# Mutational analysis of a minibinder against a YbaB/EbfC family protein

The target was a YbaB/EbfC family DNA-binding protein from an unclassified Streptomyces.

Target sequence: MSGAEAKGFTSAFGEVLQDELGDMTERLKAQRERLVAAQRELNSRTTTVRSKDRTVSVTVGARGEVRDIRFHTEDYRAMDPARLSRTLVEIVTRAQQQAAKEAYEAFAPLRGAGAEMRRSMEAGTAIGDLLAPLRALTGDPFAGRRDGDGGGDA

Starting minibinder: MNERVKLAIEFGEKLLKEYENGASVEELEKVMKEELEELDKDKDEGIEEMKEVIRIIYSLLMSFGKFVLRHFIKEMKA

Backbone model:
């Protein structure tokens, strides 16, 4: 939509129906693009957390998957294995919690969608417009890359 | 609470529980498919819309993780 297009000011005119249909289509398209951009942004994010003494760090992706564990010194060679294990669990947990918070903050364009879905279900109205952005997220990013689950519906 | 809203919330909570218990992607997909099959038994009008709701809840978990889905469910409860 080009800048301050004058037709937006005249939505009450005889072209209102045609403009509203075009406006709805563009809003849905823009909403889907924002959702796709948000998903791509989240999928590209990493979160790195270091131990208190900064000798080891963990990097996780947006969904909490561990991508890297890095030792910055050789102190691990002298650490008690149980203590090292507890340290790693602690920083992985913190990294996952931080990544989850960051994913929530990046999900800002969809805040309120749960309340809107509830209202649509309660009113018995079509959920399509409210769900169209969320349906754009039903692409198959992680839901198994198999041949349609053996080609059968159960 | 609306019966459809209750079902959506219960499915989301079940999915979160399975995810937190370490369920694989395949196991989570099975949970969703079983829910879709249960809906097909009901022959209620609006079943296809409810199936879409179930799929969206599943996709929120798989695309954005448990924190986003938990917040979405919290909003449905409000």
């Amino acid at each position: 939509m080009s800048g301050a297009e004058a037709k937006g000011f005249t939505s009450a005119f005889g072209e209102v129906l045609q403009d509203e249909l075009g406006d709805m289509t563009e809003r849905l398209k823009a909403q889907r693009e924002r959702l796709v951009a948000a998903q791509r942004e989240l999928n590209s994010r990493t979160t790195t957390v270091r131990s208190k003494d900064r000798t080891v760090s963990v990097t996780v992706g947006a969904r909490g998957e561990v991508r890297d564990i890095r030792f910055h010194t050789e102190d691990y060679r002298a650490m008690d294995p149980a203590r090292l294990s507890r340290t790693l669990v602690e920083i992985v947990t913190r990294a996952q919690q931080q990544a989850a918070k960051e994913a929530y903050e990046a999900f800002a364009p969809l805040r309120g969608a749960g309340a809107e879905m509830r209202r649509s279900m309660e009113a018995g109205t079509a959920i399509g417009d409210l769900l169209a952005p969320l349906r754009a997220l039903t692409g198959d990013p992680f839901a198994g890359r198999r041949d349609g689950d053996g080609g059968g519906d159960a | 609470m609306n019966e459809r809203v209750k079902l959506a919330i219960e499915f989301g909570e079940k999915l979160l529980k399975e995810y937190e218990n370490g369920a694989s992607v395949e196991e989570l997909e099975k949970v969703m498919k079983e829910e879709l099959e249960e809906l097909d038994k009901d022959k209620d009008e609006g079943i296809e819309e409810m199936k879409e709701v179930i799929r969206i809840i599943y996709s929120l978990l798989m695309s954005f993780g448990k924190f986003v889905l938990r917040h979405f469910i919290k909003e449905m409860k409000a």

All structures and binding outcomes described here were predicted computationally, and none was measured.

## Phe67His

The first candidate replaced Phe67, which lay in the binder's fourth helix against the target's Ala100. Predicted binding was about the same, and the starting design remained the current lead. The histidine met the target's Gln97 in a shifted pose, in which the binder's Ser63 lost its hydrogen bond to the target's Gln39. A smaller, more polar ring seemed tolerable here.

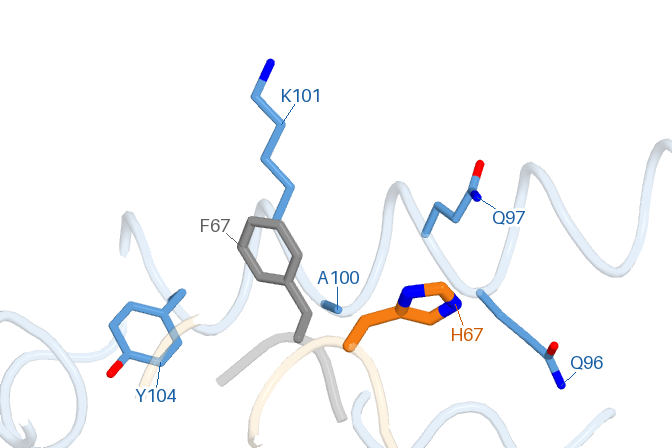
Phe67His near the target's Gln97 and Ala100, with the old side chain in gray, the new one in orange and target residues in blue. Here and below, any dashes link polar atoms that lie close in one sampled model; some don't hold up in repeat predictions, and the text doesn't count them.

## Lys33Met

Lys33, in the binder's second helix, had no persistent contact with the target. With methionine there, computed binding was essentially unchanged. Although the pose moved, the new side chain also found no lasting partner, which probably explains why removing the charge mattered little.

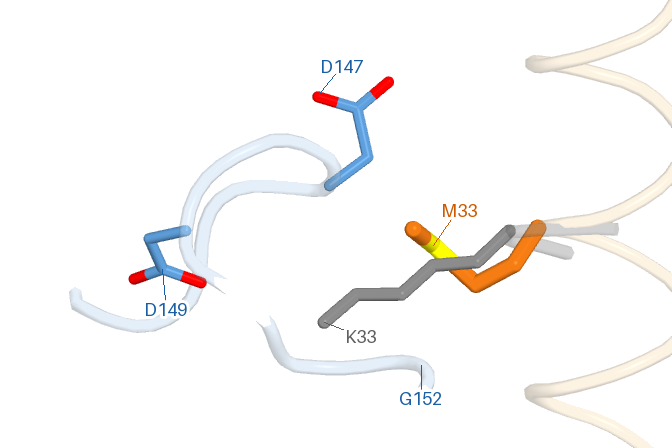
Lys33Met with the target's Asp147, Asp149 and Gly152.

## His71Ile

His71, in the fourth helix, rested against the target's Tyr104 and hydrogen-bonded to it. Predicted binding was far stronger with isoleucine, and this candidate became the current lead.

Ile71 gave up the hydrogen bond but spanned the target's Ala100, Lys101 and Tyr104. Nearby, the binder's Phe67 reached the target's Gln96 and Gln97, and the binder's Val68 left Phe107 for Ala100. A methyl group, a lysine's hydrocarbon stem and an aromatic ring make a largely nonpolar surface, which the branched side chain probably fitted better than histidine had.

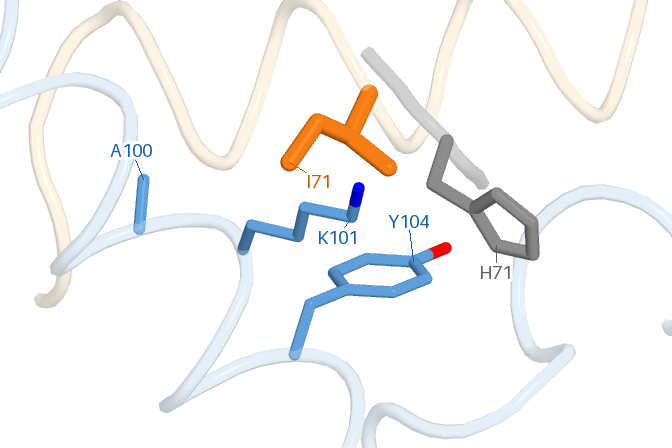
His71Ile beside the target's Ala100, Lys101 and Tyr104.

## Glu75Met

The next mutation put methionine in place of Glu75, near the end of the fourth helix. In the current lead, this glutamate lay against the target's Tyr104, Gly112 and Gly114, and hydrogen-bonded to Tyr104 and the backbone of Ala113 and Gly114. Computed binding went down sharply, and no reliable arrangement of the complex emerged.

The target's Ala113 and Gly114 begin a helix, where exposed backbone NH groups welcome a negative charge. Methionine has a similar reach to glutamate but presumably could not cap that helix.

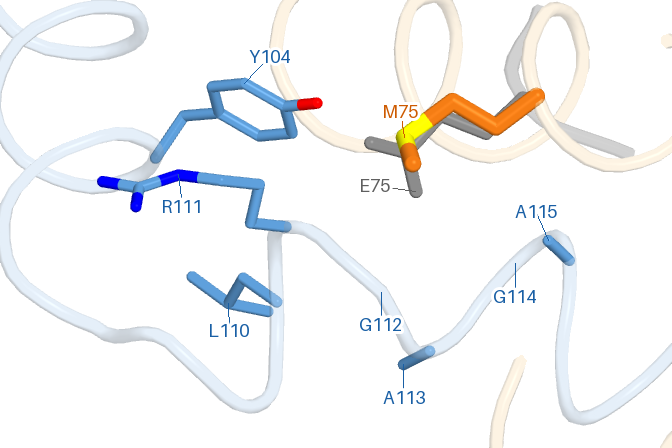
Glu75Met with the target's Tyr104 and the stretch from Leu110 to Ala115.

## Glu75Val

Valine was then tried at the same binder position, replacing the carboxylate that linked the target's Tyr104 to its nearby backbone. This was computed to be highly unfavorable, and the binder could not be placed with confidence. Short and nonpolar, valine could make none of those side-chain hydrogen bonds, consistent with a need for polar chemistry here.

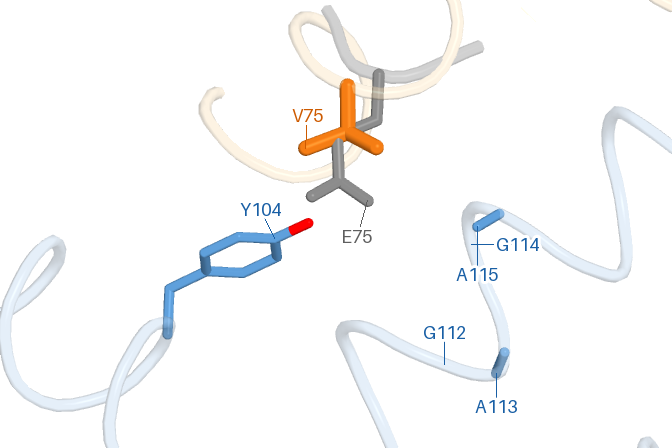
Glu75Val with the target's Tyr104 and Gly112 through Ala115.

## Phe64Leu and Ala78Phe

Phe64, at the end of the binder's third helix, sat among the target's Leu42, Phe107, Leu110 and Leu137, while the binder's terminal Ala78 only grazed the target's Arg118. Replacing them with leucine and phenylalanine, respectively, left predicted binding about level, and the pair was not kept.

Leu64 retained the target's Leu110 and added Arg63 but lost its other partners; Phe78 remained marginal. The hydrophobic patch appeared to accept an aliphatic residue, although the two mutations could have offset each other.

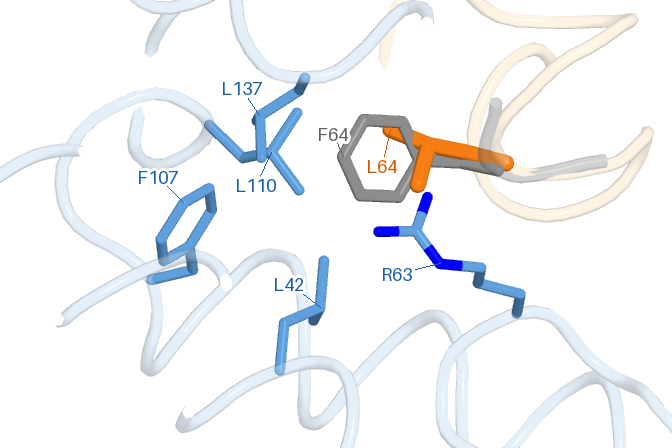
Phe64Leu among the target's Leu42, Arg63, Phe107, Leu110 and Leu137.

## Arg4Gln and Phe64Leu

This candidate combined leucine at that hydrophobic patch with glutamine in place of Arg4, a first-helix residue touching the target's Met121. Again, computed binding hardly moved. Gln4 only brushed Met121, and Leu64 kept just the target's Leu110, while the binder's Val53 and Ile56 gained the target's Ile127 and Leu131, respectively. These gains may have balanced the losses.

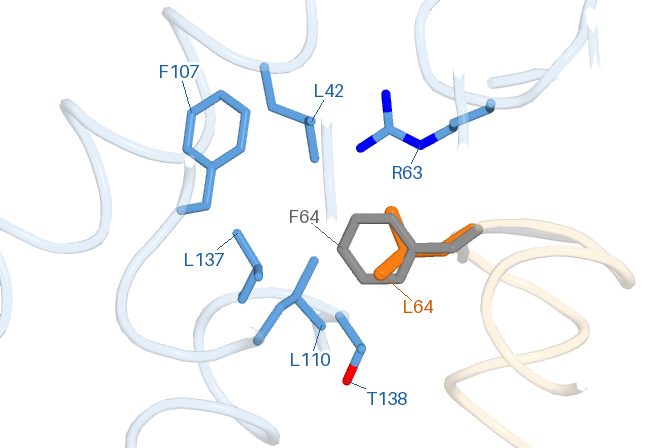
Phe64Leu with target residues including Leu42, Phe107, Leu110 and Leu137.

## Val5Thr

Val5, in the binder's first helix, contacted the target's Arg118 and Met121. Threonine, similar in shape but bearing a hydroxyl, was predicted neither to stabilize nor to destabilize the complex appreciably. It preserved both contacts and added a hydrogen bond to the target's Glu122. That bond may have done little more than replace bonds to water.

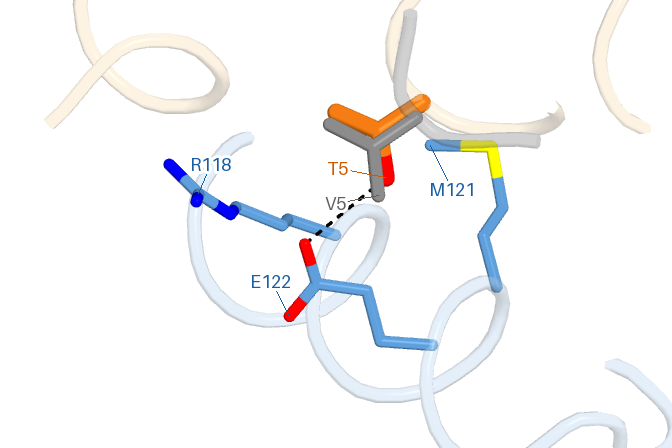
Val5Thr near the target's Arg118, Met121 and Glu122.

## Met50Asp and Val68His

Aspartate replaced the binder's Met50, which touched the target's Met121 from the third helix, and histidine replaced Val68, which met the target's Ala100, Tyr104 and Leu110 from the fourth. Predicted binding was much weaker.

In the altered pose, Asp50 had no stable partner and His68 touched the target's Phe107 instead of valine's former neighbors. Both mutations brought polar groups to nonpolar contacts, so either or both could have been responsible.

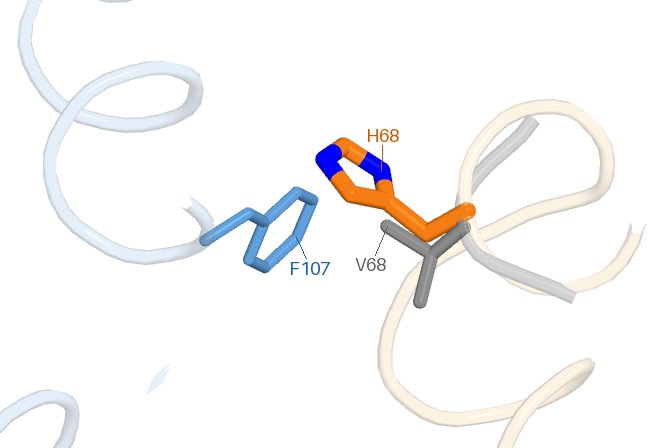
Val68His near the target's Phe107, with the old binder superimposed on the new pose.

## Arg55Leu and Ile71Leu

Leucine was placed at two binder positions: Arg55, in the third helix against the target's Thr138, and Ile71, against the target's Ala100, Lys101 and Tyr104. The pair was predicted to destabilize the complex.

The pose shifted, Leu55 only skimmed the target's Arg27, and Leu71 kept Ala100 alone. Leucine's different branching may have suited this surface less well, but its effect could not be separated from the loss of the arginine.

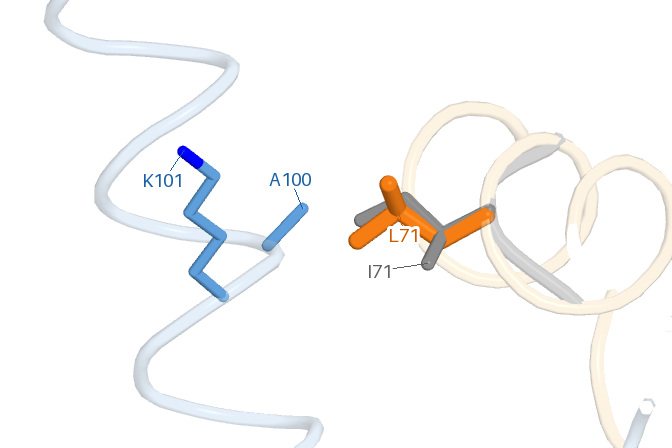
Ile71Leu near the target's Ala100 and Lys101, with the old binder overlaid on the new pose.

## Glu75Lys

This mutation reversed the charge of the binder's Glu75, the hydrogen-bonding partner of the target's Tyr104, Ala113 and Gly114. Computed binding went down, though less steeply than with methionine or valine. Lys75 still leaned on Tyr104 but made none of the hydrogen bonds, as expected of an amine that cannot accept them from backbone NH groups. The binder's Ser63 gained a hydrogen bond to the backbone of the target's Thr138, which may have softened the loss.

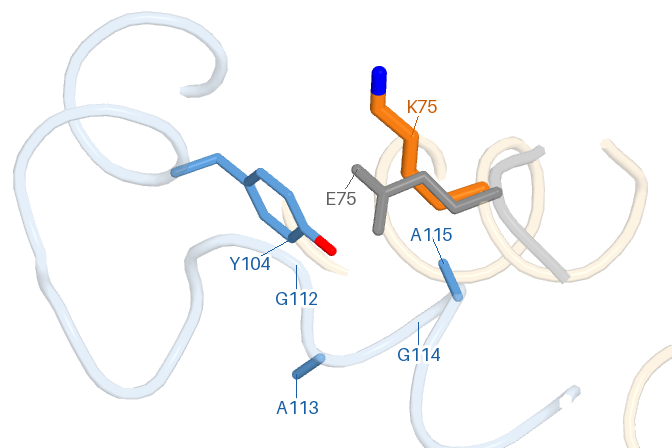
Glu75Lys with the target's Tyr104 and Gly112 through Ala115.

## Val5Gln and Glu75Leu

Glutamine replaced the binder's Val5, beside the target's Arg118 and Met121, while leucine replaced Glu75 at the start of the target helix. The combination was computed to be very unfavorable and yielded no dependable model of the complex. Given the earlier mutations at position 75, losing the carboxylate was a plausible cause, although a contribution from Gln5 could not be excluded.

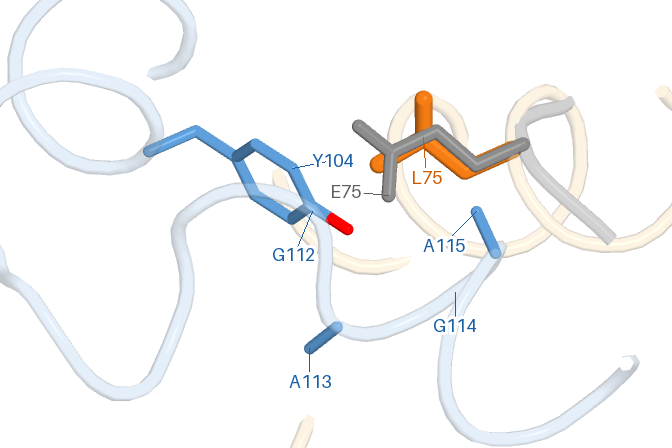
Glu75Leu near the target's Tyr104 and Gly112 through Ala115, with the variant placed on the earlier design's pose.

## Phe67Ser

In the current lead, the binder's Phe67 lay along the target's Gln96 and Gln97. With serine in its place, predicted binding was weaker. The small side chain scarcely reached the target's Gln97 and Ala100. Since histidine had been tolerated in the starting design, lost bulk was a likelier explanation than added polarity.

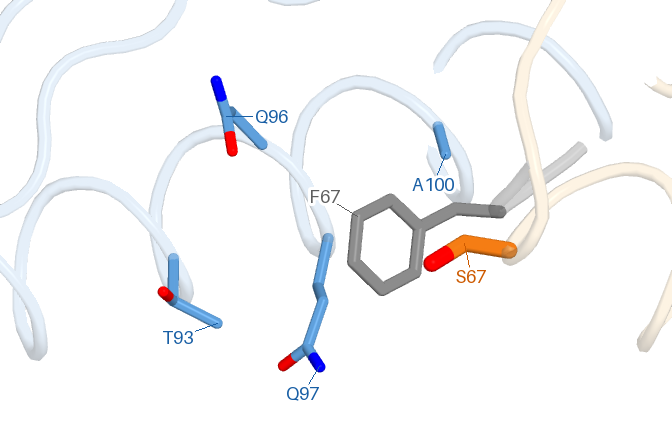
Phe67Ser near the target's Thr93, Gln96, Gln97 and Ala100.

## Met76Phe

Met76, at the end of the fourth helix, touched the target's Gly114 and hydrogen-bonded through its backbone to the target's Arg118. Phenylalanine made no clear difference to computed binding and was not adopted.

The ring kept those interactions and extended to the target's Met117, Arg118 and Met121. However, the binder's Arg4 and Ala8 lost their hold on Met121, suggesting that one set of contacts had been traded for another.

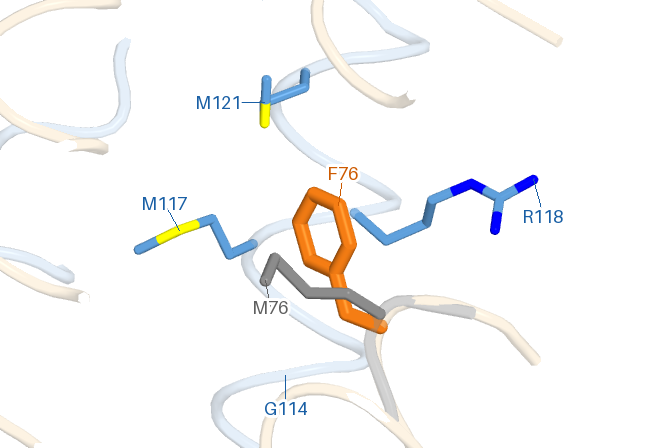
Met76Phe against the target's Gly114, Met117, Arg118 and Met121.

## Phe67Tyr and Phe72Ala

Two phenylalanines in the fourth helix were mutated together: Phe67, against the target's Gln96 and Gln97, to tyrosine, and Phe72, against the target's Tyr104, Ala113, Gly114 and Met117, to alanine. The pair was predicted to stabilize the complex, making this candidate the current lead.

Tyr67 kept both glutamines, whereas Ala72 retained only Tyr104. The binder's Ile57 now reached the target's Met117, and the binder's Glu75 exchanged its backbone hydrogen bond with Ala113 for one with Ala115. Removing a bulky ring may have let the surfaces settle together, and tyrosine may have suited its polar neighbors, but neither mutation was tested alone.

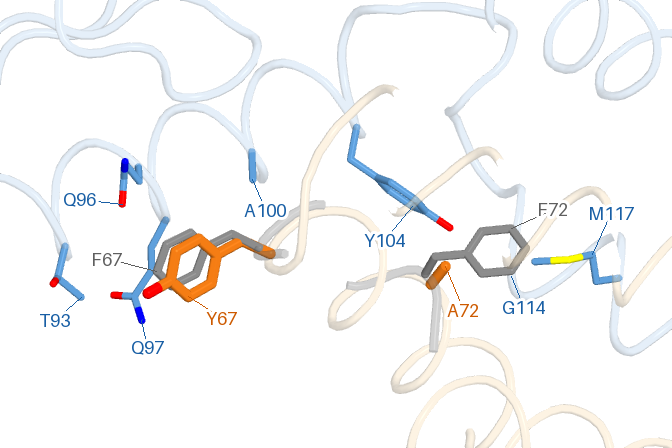
Phe67Tyr and Phe72Ala with target residues including Gln96, Gln97, Tyr104, Gly114 and Met117.

## Glu38Lys and Phe64Met

Lysine replaced Glu38, a second-helix residue without a lasting target contact, and methionine replaced Phe64, which now touched the target's Leu42, Phe107 and Leu110. Computed binding went up, and both mutations were carried forward.

Met64 kept Leu42 and Leu110 and swapped Phe107 for the target's Arg63, while the binder's Ser59 gained the target's Leu134. Flexible methionine may have fitted the patch better than a rigid ring, whereas leucine had brought no predicted gain in either earlier pairing. Lys38 stayed clear of the target, but an effect of its charge remained possible.

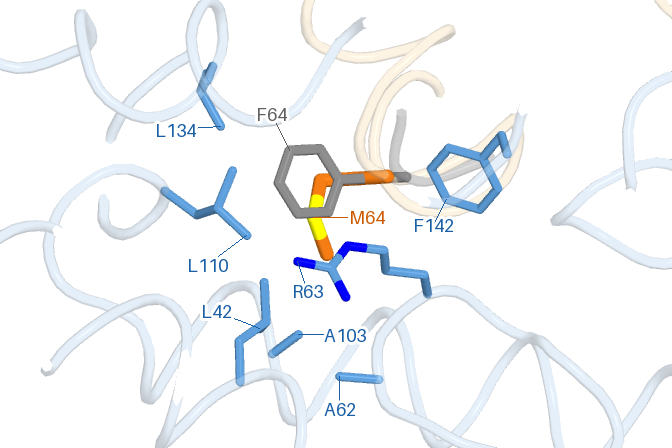
Phe64Met with target residues including Leu42, Arg63, Leu110 and Leu134.

## The final design

That candidate was the best overall, carrying His71Ile, Phe67Tyr, Phe72Ala, Glu38Lys and Phe64Met. Its interface was modelled with confidence, and its predicted binding was far stronger than that of the starting design.

Final minibinder: MNERVKLAIEFGEKLLKEYENGASVEELEKVMKEELEKLDKDKDEGIEEMKEVIRIIYSLLMSMGKYVLRIAIKEMKA

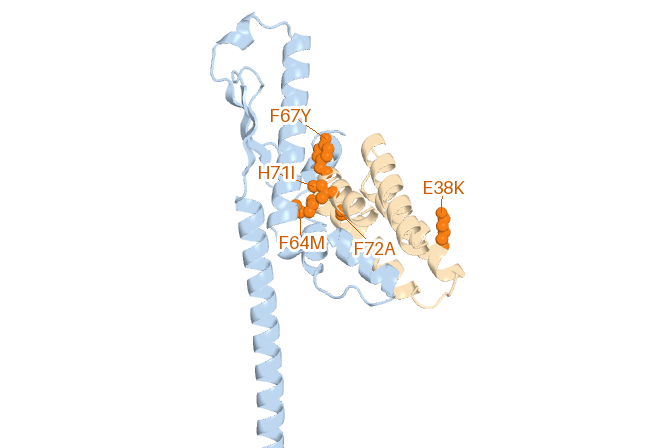
The final complex, with the target in pale blue, the binder in pale orange and side chains that differ from the start as orange spheres.

## What the predictions favored

The predictions favored a mostly hydrophobic interface with a polar anchor: glutamate at binder position 75, hydrogen-bonding to the target's Tyr104 and the backbone around Gly114. Isoleucine at 71, covering the target's Ala100, Lys101 and Tyr104, gave the only gain traceable to a single mutation. Position 67 favored a ring against the target's Gln96 and Gln97, while 64 accommodated hydrophobic residues near the target's Leu110. Methionine at 64 and alanine at 72 each appeared in an improved pair.

The binder's third helix supplied further nonpolar contacts, with Met50, Val53, Ile56, Ile57 and Leu60 covering the target's Met117, Met121, Ile127, Leu131 and Leu134. Extra contacts from threonine at 5 or phenylalanine at 76 brought no predicted benefit. The changes to avoid were nonpolar or positive residues at 75, serine at 67, aspartate at 50 combined with histidine at 68, and leucine at both 55 and 71.